The surface that this binder covers on NfuA, an Fe/S biogenesis protein from Ruthia magnifica subsp. Calyptogena magnifica, is formed mainly by β-strands, with a helix and loops alongside. It offers aromatic and aliphatic side chains, backbone groups available for hydrogen bonding, and a scattering of charges. The binder is a 63-residue minibinder that meets it with three strands.

Target sequence: MFDITDEAKVYVADLFAQQDEKDLGLKVDVEKAGTPAAVVTFNFCFPKELSKTYKKFEYEGFYAYIDELNFEYLKDSEVALKDAGTGKKLTITAPNTKGKEPKEDAPLEEKIKYVIAANINPGLASHGGFVELVEITKHMDVILNFGGGCQGCSSVKSTLEQGVEAQLKMSFPEIKSVRDVTDHSNTDNAYI

Starting binder sequence: QRRIYVNYKELKSKKGKEKYFAVVVVVYDDDDDDDNKKEIYLFFFKFKGKSTEQIISMALRLV

A model of the two together, with the target as the first chain:
């Protein structure tokens, strides 16, 4: 449940009263939700800007908009008001934005997906790229799809694949190899 | 070690003569043991003749 304390509600309502746009609201999002790189973000918004999965929360003096796809990640979250020496400021505590870190006995697939989202994709995002897990073979080959800025350039791709392989093997020594889905498909040409 | 995220929206007055900027700043402190707590700053600035960069700079000085 996303919650706002009574003091914070009053504070936000007073801020919204300083402007004339009746439909202006506060959009609460979780970027990279369900990963260790998750961050809560806030934006002013109008309802017409939002996808249809957003739900409206009406408070006295303002609206908040939250994507229902992020409800589980905002569970037990709270916006509060605290004194910070020179004035008041809002804080948010959001203990579930990162999702549930896989337990040690979780399937390897879940653990690899978590490491990709937490440790690998944040680094790749600075280059405009990302990876996603396609499958893990019975021989412990990890098959990845490299997307965004990672596609098409053989020299850049090779360096990134080596870096990603090193990171995954460090976290999961049982991994035998890491391959791009394109390379794996070429190896398995028996279907075509 | 503080990551600062700034978002803004330009708003117009009811008659369109004045502009104000609605600014959100979210501050993440990567060194804090309470990594689930983030600070949120909301500002409304009523300015004519200011650039977006000047408004963002003013907001950051208040953070």
């Amino acid at each position: 449940m996303f919650d706002i304390t009574d003091e914070a509600k009053v504070y936000v309502a007073d801020l919204f009263a300083q402007q004339d746009e009746k439909d202006l609201g506060l959009k609460v999002d979780v970027e990279k939700a369900g990963t260790p790189a998750a961050v809560v973000t806030f934006n002013f918004c109008f309802p017409k800007e939002l996808s249809k999965t957003y739900k409206k929360f009406e408070y006295e003096g303002f609206y908040a908009y939250i994507d229902e796809l992020n409800f589980e990640y905002l569970k037990d979250s709270e916006v509060a008001l605290k004194d910070a020496g020179t004035g008041k400021k809002l804080t948010i505590t959001a203990p579930n934005t990162k999702g549930k870190e896989p337990k040690e006995d979780a399937p390897l697939e879940e653990k690899i997906k978590y490491v990709i989202a937490a440790n690998i994709n944040p680094g790749l995002a600075s280059h405009g790229g990302f990876v996603e897990l396609v499958e893990i073979t019975k021989h412990m080959d990890v098959i990845l799809n490299f997307g965004g800025g990672c596609q098409g350039c053989s020299s850049v791709k090779s360096t990134l694949e080596q870096g990603v392989e090193a990171q995954l093997k460090m976290s999961f020594p049982e991994i035998k190899s890491v391959r791009d889905v394109t390379d794996h498909s070429n190896t398995d040409n028996a279907y075509i | 070690q503080r990551r600062i995220y700034v978002n803004y929206k330009e708003l117009k007055s009811k008659k369109g003569k004045e502009k104000y900027f609605a600014v959100v700043v979210v501050v993440y402190d990567d060194d804090d043991d309470d990594d689930n707590k983030k600070e949120i700053y909301l500002f409304f600035f009523k300015f004519k003749g200011k650039s977006t960069e000047q408004i963002i700079s003013m907001a950051l000085r208040l953070v």

All structures and outcomes here are computed, so each verdict reflects a predicted interface score and not a measured affinity. Each trial alters the template, meaning the best design so far.

At the start, the binder's third strand pairs with the target backbone at Leu90, Ile92 and Ala94. Binder Ala22, Val24, Val26, Ile40, Leu42 and Phe44 cover a hydrophobic patch that includes target Leu15, Phe42, Phe44 and Leu90. Both chains have a phenylalanine at position 44, and the two touch.

Trial 1, Q1G+Y5R+D34G, is predicted to improve binding. On the binder's first strand, Tyr5 only grazes target Val39, whereas Arg5 forms a salt bridge with target Glu31. Loop positions 1 and 34 of the binder have no lasting contact before or after. Elsewhere, binder Val24 gains packing against target Asn43, and binder Asn36 loses its backbone hydrogen bond to target Ala94. The new charge pair is a plausible contributor, but its effect cannot be separated from that of the glycines. All three substitutions enter the template.

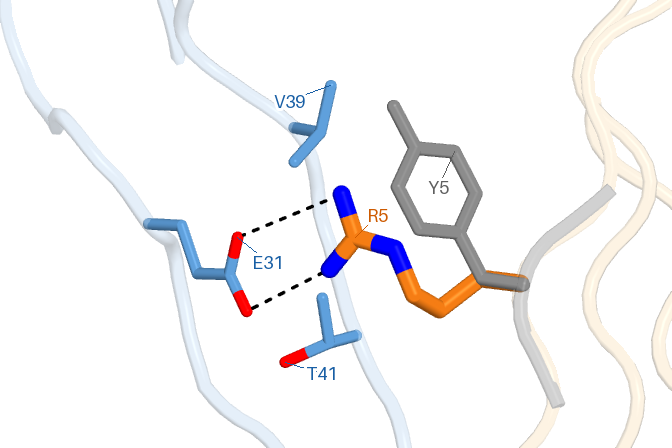
Y5R near target Glu31, Val39 and Thr41, with the old side chain gray, the new one orange and target residues blue. Dashes in these pictures mark polar contacts in a single prediction; the text goes by what most predictions agree on, which may be fewer bonds.

In trial 2, K38A+E39D, predicted affinity is higher. Both positions lie on the binder's third strand. Ala38 gives up the lysine's packing against target Ile92 but keeps the backbone hydrogen bond, which needs no long side chain. Asp39 preserves the salt bridge to target Lys89, now packs against it too, and adds a hydrogen bond to target Thr91. The shorter residues may let the paired strands sit together more comfortably, although neither is tested alone. Both are carried forward.

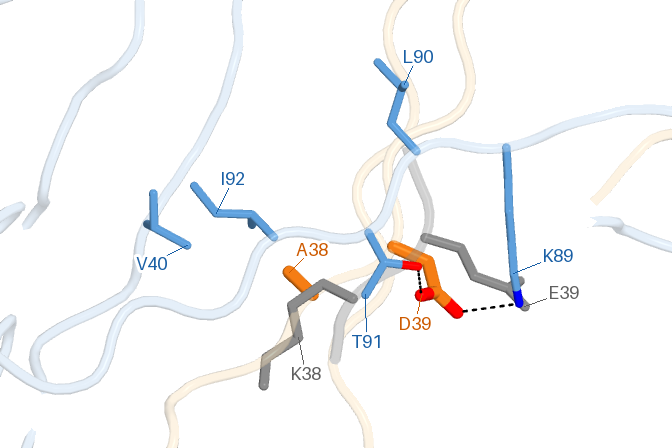
K38A+E39D beside target Val40, Lys89, Leu90, Thr91 and Ile92.

Trial 3, R3Y+K9A+D35F, is level with the template by the score. Binder Lys9, on the first strand, lies along target Phe44, Cys45 and Phe46 and pairs with Glu49; alanine retains only a faint touch on that Phe44. In a binder loop, Phe35 reaches target Val39 where the aspartate had no stable partner, while Tyr3 loses the arginine's marginal contact with the same valine. Either the lysine's contacts matter little or gains elsewhere offset their loss. The template is unchanged.

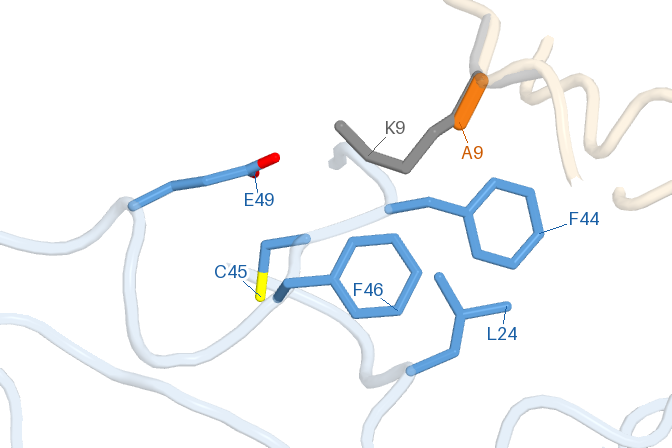
K9A with target Leu24, Phe44, Cys45, Phe46 and Glu49.

With L11H+S13Y+D35Y, trial 4 leaves predicted affinity about the same. On the first strand, binder Leu11 rests against target Glu21, Leu24 and Phe46, and the more polar histidine keeps only Phe46. Binder position 13 just brushes target Asp20 as either residue. Binder Tyr35 adds packing against target Val39 and a backbone hydrogen bond with Val40. Contact is lost in one place and gained in another, and the substitutions are not retained.

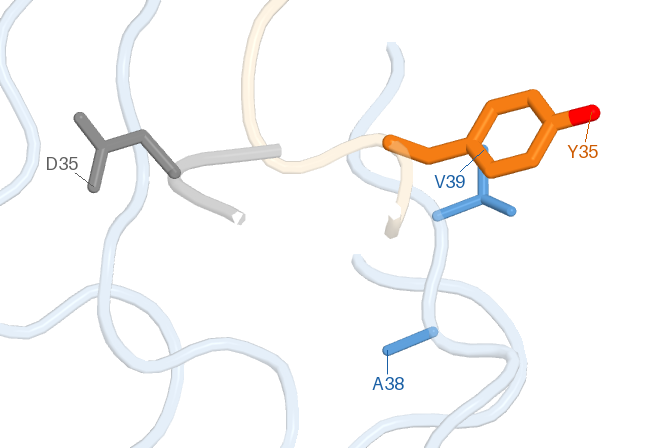
D35Y near target Ala38 and Val39, with the old binder superimposed on the new pose.

Trial 5 makes the single substitution V24N, which is expected neither to enhance nor to reduce affinity. Val24, on the binder's second strand, packs against target Phe42, Asn43 and Phe44. Asparagine still touches target Phe44, and it hydrogen bonds to Asn43 and to the backbone of Phe42 and Phe44. Removing an amide from water carries a cost, which these bonds may roughly repay. The template keeps valine.

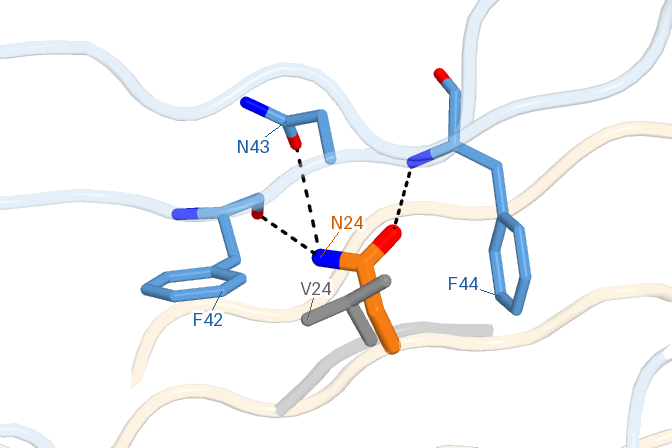
V24N against target Phe42, Asn43 and Phe44.

K12I, in trial 6, is slightly superior by the score. This first-strand position hardly engages the target: lysine skims target Glu21, and isoleucine skims Asp20 and Glu21. Nearby, hydrogen bonds appear from the backbone of binder Lys15 to target Asp20 and from binder Tyr20 to target Gln19. Since β-branched residues favor strands, the benefit may come indirectly from a steadier local conformation. Ile12 joins the template.

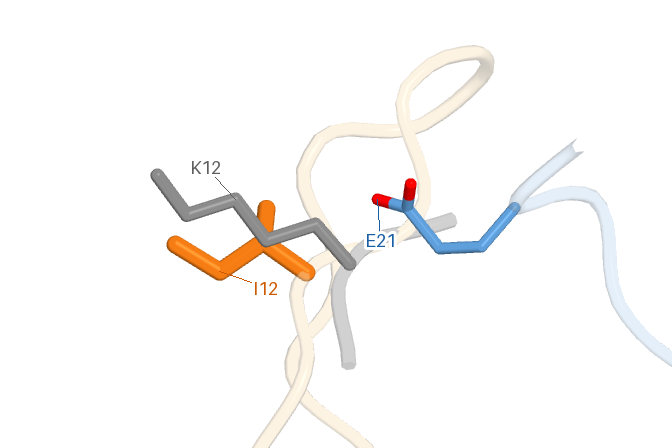
K12I next to target Glu21.

Trial 7, V23I+V26I+K50R, is expected to enhance affinity slightly. On the binder's second strand, Val26 is only just within reach of target Val40, Thr41 and Phe42, while isoleucine, larger by one carbon, packs against the latter two. Binder Asn7 also gains a hydrogen bond to target Thr41. Binder position 23 remains at the fringe of target Phe44, and loop position 50 has no stable contact as either residue. Better filling at position 26 is a possible explanation, but it is not isolated. All three are kept.

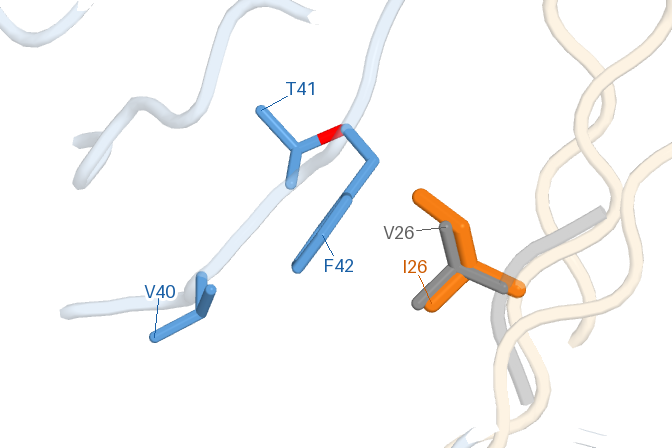
V26I with target Val40, Thr41 and Phe42.

For Y20K+D35E+I55L, in trial 8, predicted binding is essentially unchanged. Tyr20, on the binder's second strand, both packs against and hydrogen bonds to target Gln19; lysine exchanges this for a bond to the backbone of target Gln18. Binder Glu35 leans on target Pro95, where aspartate only approached Lys98. Position 55, in the binder's helix, stays out of the interface. These look like roughly even trades at the rim, and none is adopted.

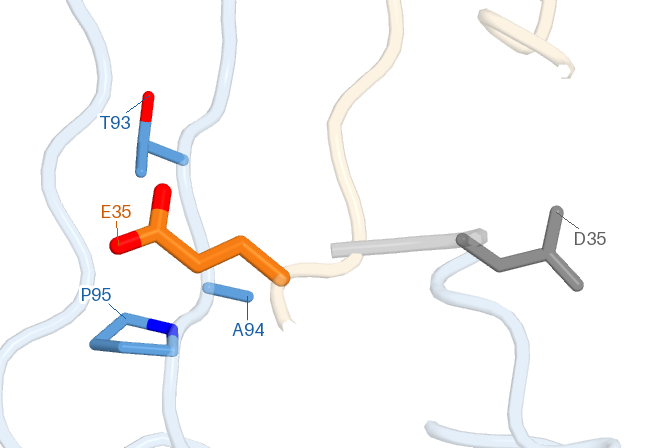
D35E near target Thr93, Ala94 and Pro95, with the old binder overlaid on the new pose.

Trial 9, R5N+S13K+N36M, is comparable to the template by the score. Binder Asn5 loses the salt bridge to target Glu31, and Lys13 replaces the serine's hydrogen bond to target Asp20 with packing. On the third strand, binder Met36 keeps the backbone bond to target Ala94, present again in this template, and adds nonpolar contact with target Val39, Val40 and Ala94. Methionine may compensate for the polar losses, or those interactions may be worth little. The template stands.

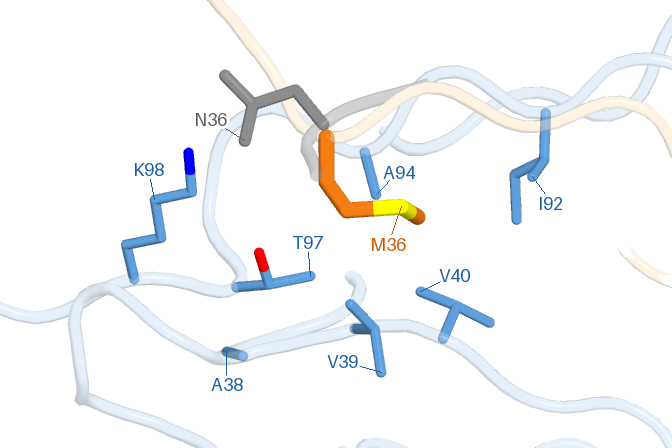
N36M among target Val39, Val40, Ile92, Ala94 and their neighbors.

In trial 10, G16T+F47M+S51T is predicted to improve binding slightly. All three positions lie in binder loops and lack persistent target contact before and after. Binder Lys9 regains packing against target Phe46, but the contacts offer no direct explanation for the result. The substitutions pass into the template.

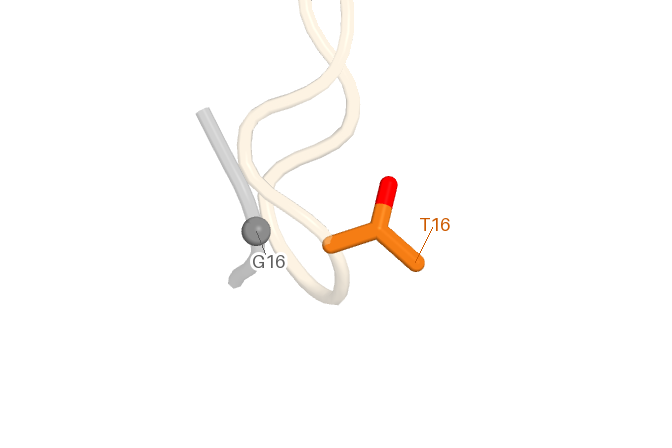
G16T, with no target residue near enough to be drawn.

Predicted affinity is far lower in trial 11, K9G+I23W+V24F. Glycine removes the packing of binder Lys9 and its salt bridge to target Glu49. Binder Trp23, like isoleucine, scarcely meets target Phe44, while Phe24 keeps the valine's partners and also reaches target Leu26. On the first strand, binder Asn7 loses its hydrogen bond to target Asn43, and Leu11 loses contact with target Phe46.

Because alanine at position 9 is tolerated in trial 3, loss of the lysine side chain alone seems an insufficient cause. Glycine may loosen the strand, or the adjacent aromatics may be too bulky to let the sheet seat properly. The trial cannot distinguish these possibilities, and the variant is discarded.

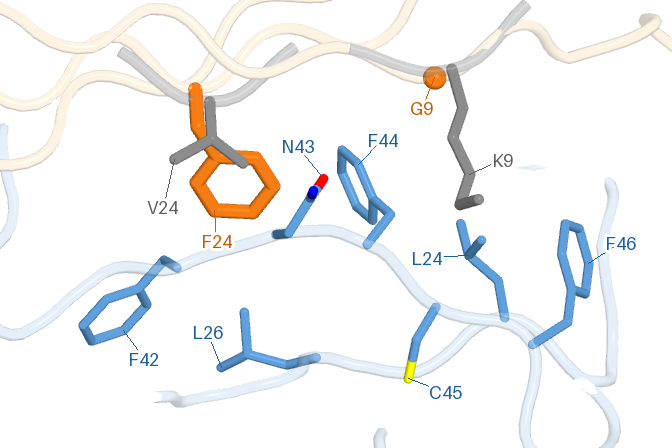
K9G+V24F facing target Leu24, Leu26 and the stretch from Phe42 to Phe46.

Trial 12, I26V+A38G+D39E, has no appreciable effect on predicted affinity. Binder Val26 retreats to a light touch on target Phe42, Gly38 maintains the backbone bond to target Ile92, and Glu39 keeps both packing and charge pairing with target Lys89. Contacts also appear nearby, including binder Asn36 against target Val39. Since two earlier substitutions are reversed here without evident net cost, neither Ile26 nor Asp39 appears essential. The template remains as it is.

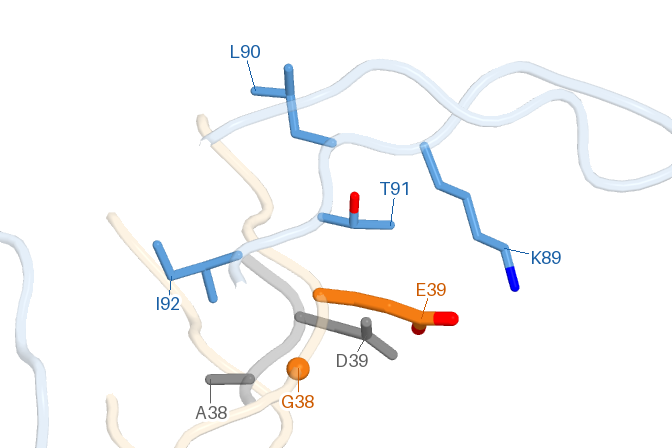
A38G+D39E alongside target Lys89, Leu90, Thr91 and Ile92.

K48N, in trial 13, is neither superior nor inferior by the score. Neither residue at this binder loop position holds a contact with the target. Binder Asp35 picks up packing against target Pro95, and binder Asn36 against target Val39 and Val40, showing that added contacts in a model need not improve its standing. Lys48 stays.

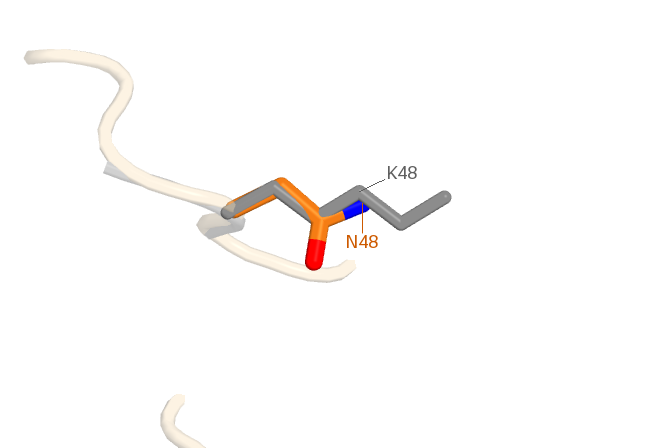
K48N, with no target residue within drawing range.

Trial 14, R5Y+D35V+F44S, is expected to leave affinity much as it is. On the third strand, binder Phe44 packs against target Leu15, Gln19, Leu24 and Phe44, whereas serine offers only a hydrogen bond to Gln19. Binder Tyr5 trades the salt bridge to target Glu31 for packing against Thr41 and Asn43 and a hydrogen bond to Asn43, while binder Asn7 loses its hold on target Phe42 and Asn43. Binder Val35 newly touches target Pro95. The gains may balance the loss of the aromatic ring, so serine alone cannot be assumed harmless. The set is not kept.

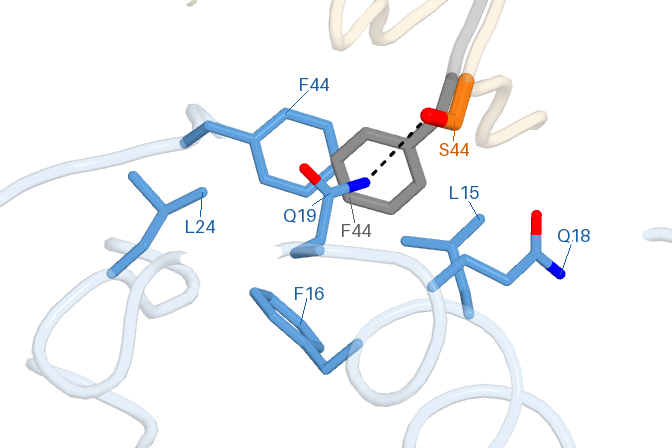
F44S with target Leu15, Phe16, Gln18, Gln19, Leu24 and Phe44.

The best design is the template from trial 10, carrying Q1G+Y5R+K12I+G16T+V23I+V26I+D34G+K38A+E39D+F47M+K50R+S51T. It is far superior to the start by the score, and its interface is predicted with confidence.

Final binder sequence: GRRIRVNYKELISKKTKEKYFAIVVIVYDDDDDGDNKADIYLFFFKMKGRTTEQIISMALRLV

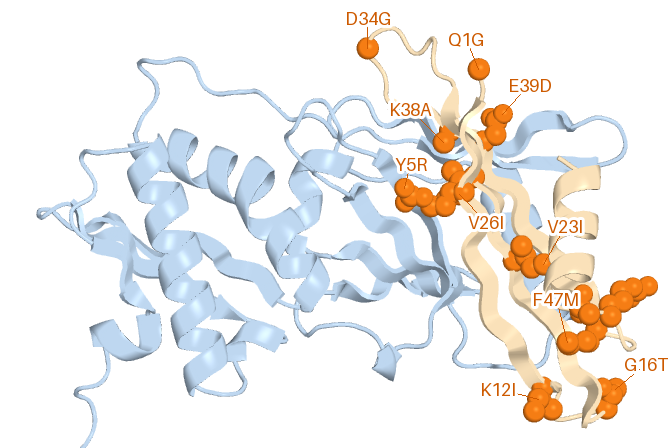
The final complex, with the target pale blue, the binder pale orange and side chains that differ from the start shown as orange spheres.

Against this target, the predictions favor a binder whose positions 36, 38 and 40 pair by their backbone with target Ala94, Ile92 and Leu90. A small residue suffices at binder position 38, and either acidic residue at 39 complements target Lys89. The hydrophobic patch is covered by binder Ala22, Val24, Ile26, Ile40, Leu42 and Phe44, although positions 22, 40 and 42 are never varied. Position 24 accepts a compact side chain, even a polar one that finds hydrogen-bond partners, and position 26 accepts valine or isoleucine.

Around this core, the favored design sets binder Arg5 and Lys9 opposite target Glu31 and Glu49, and binder Leu11 and Tyr20 against target Phe46 and Gln19, though each can be replaced in some combination without net loss. Extra packing from binder positions 35 and 36 brings no net gain in the combinations tried. What the predictions clearly disfavor is glycine at binder position 9 together with large aromatics at 23 and 24.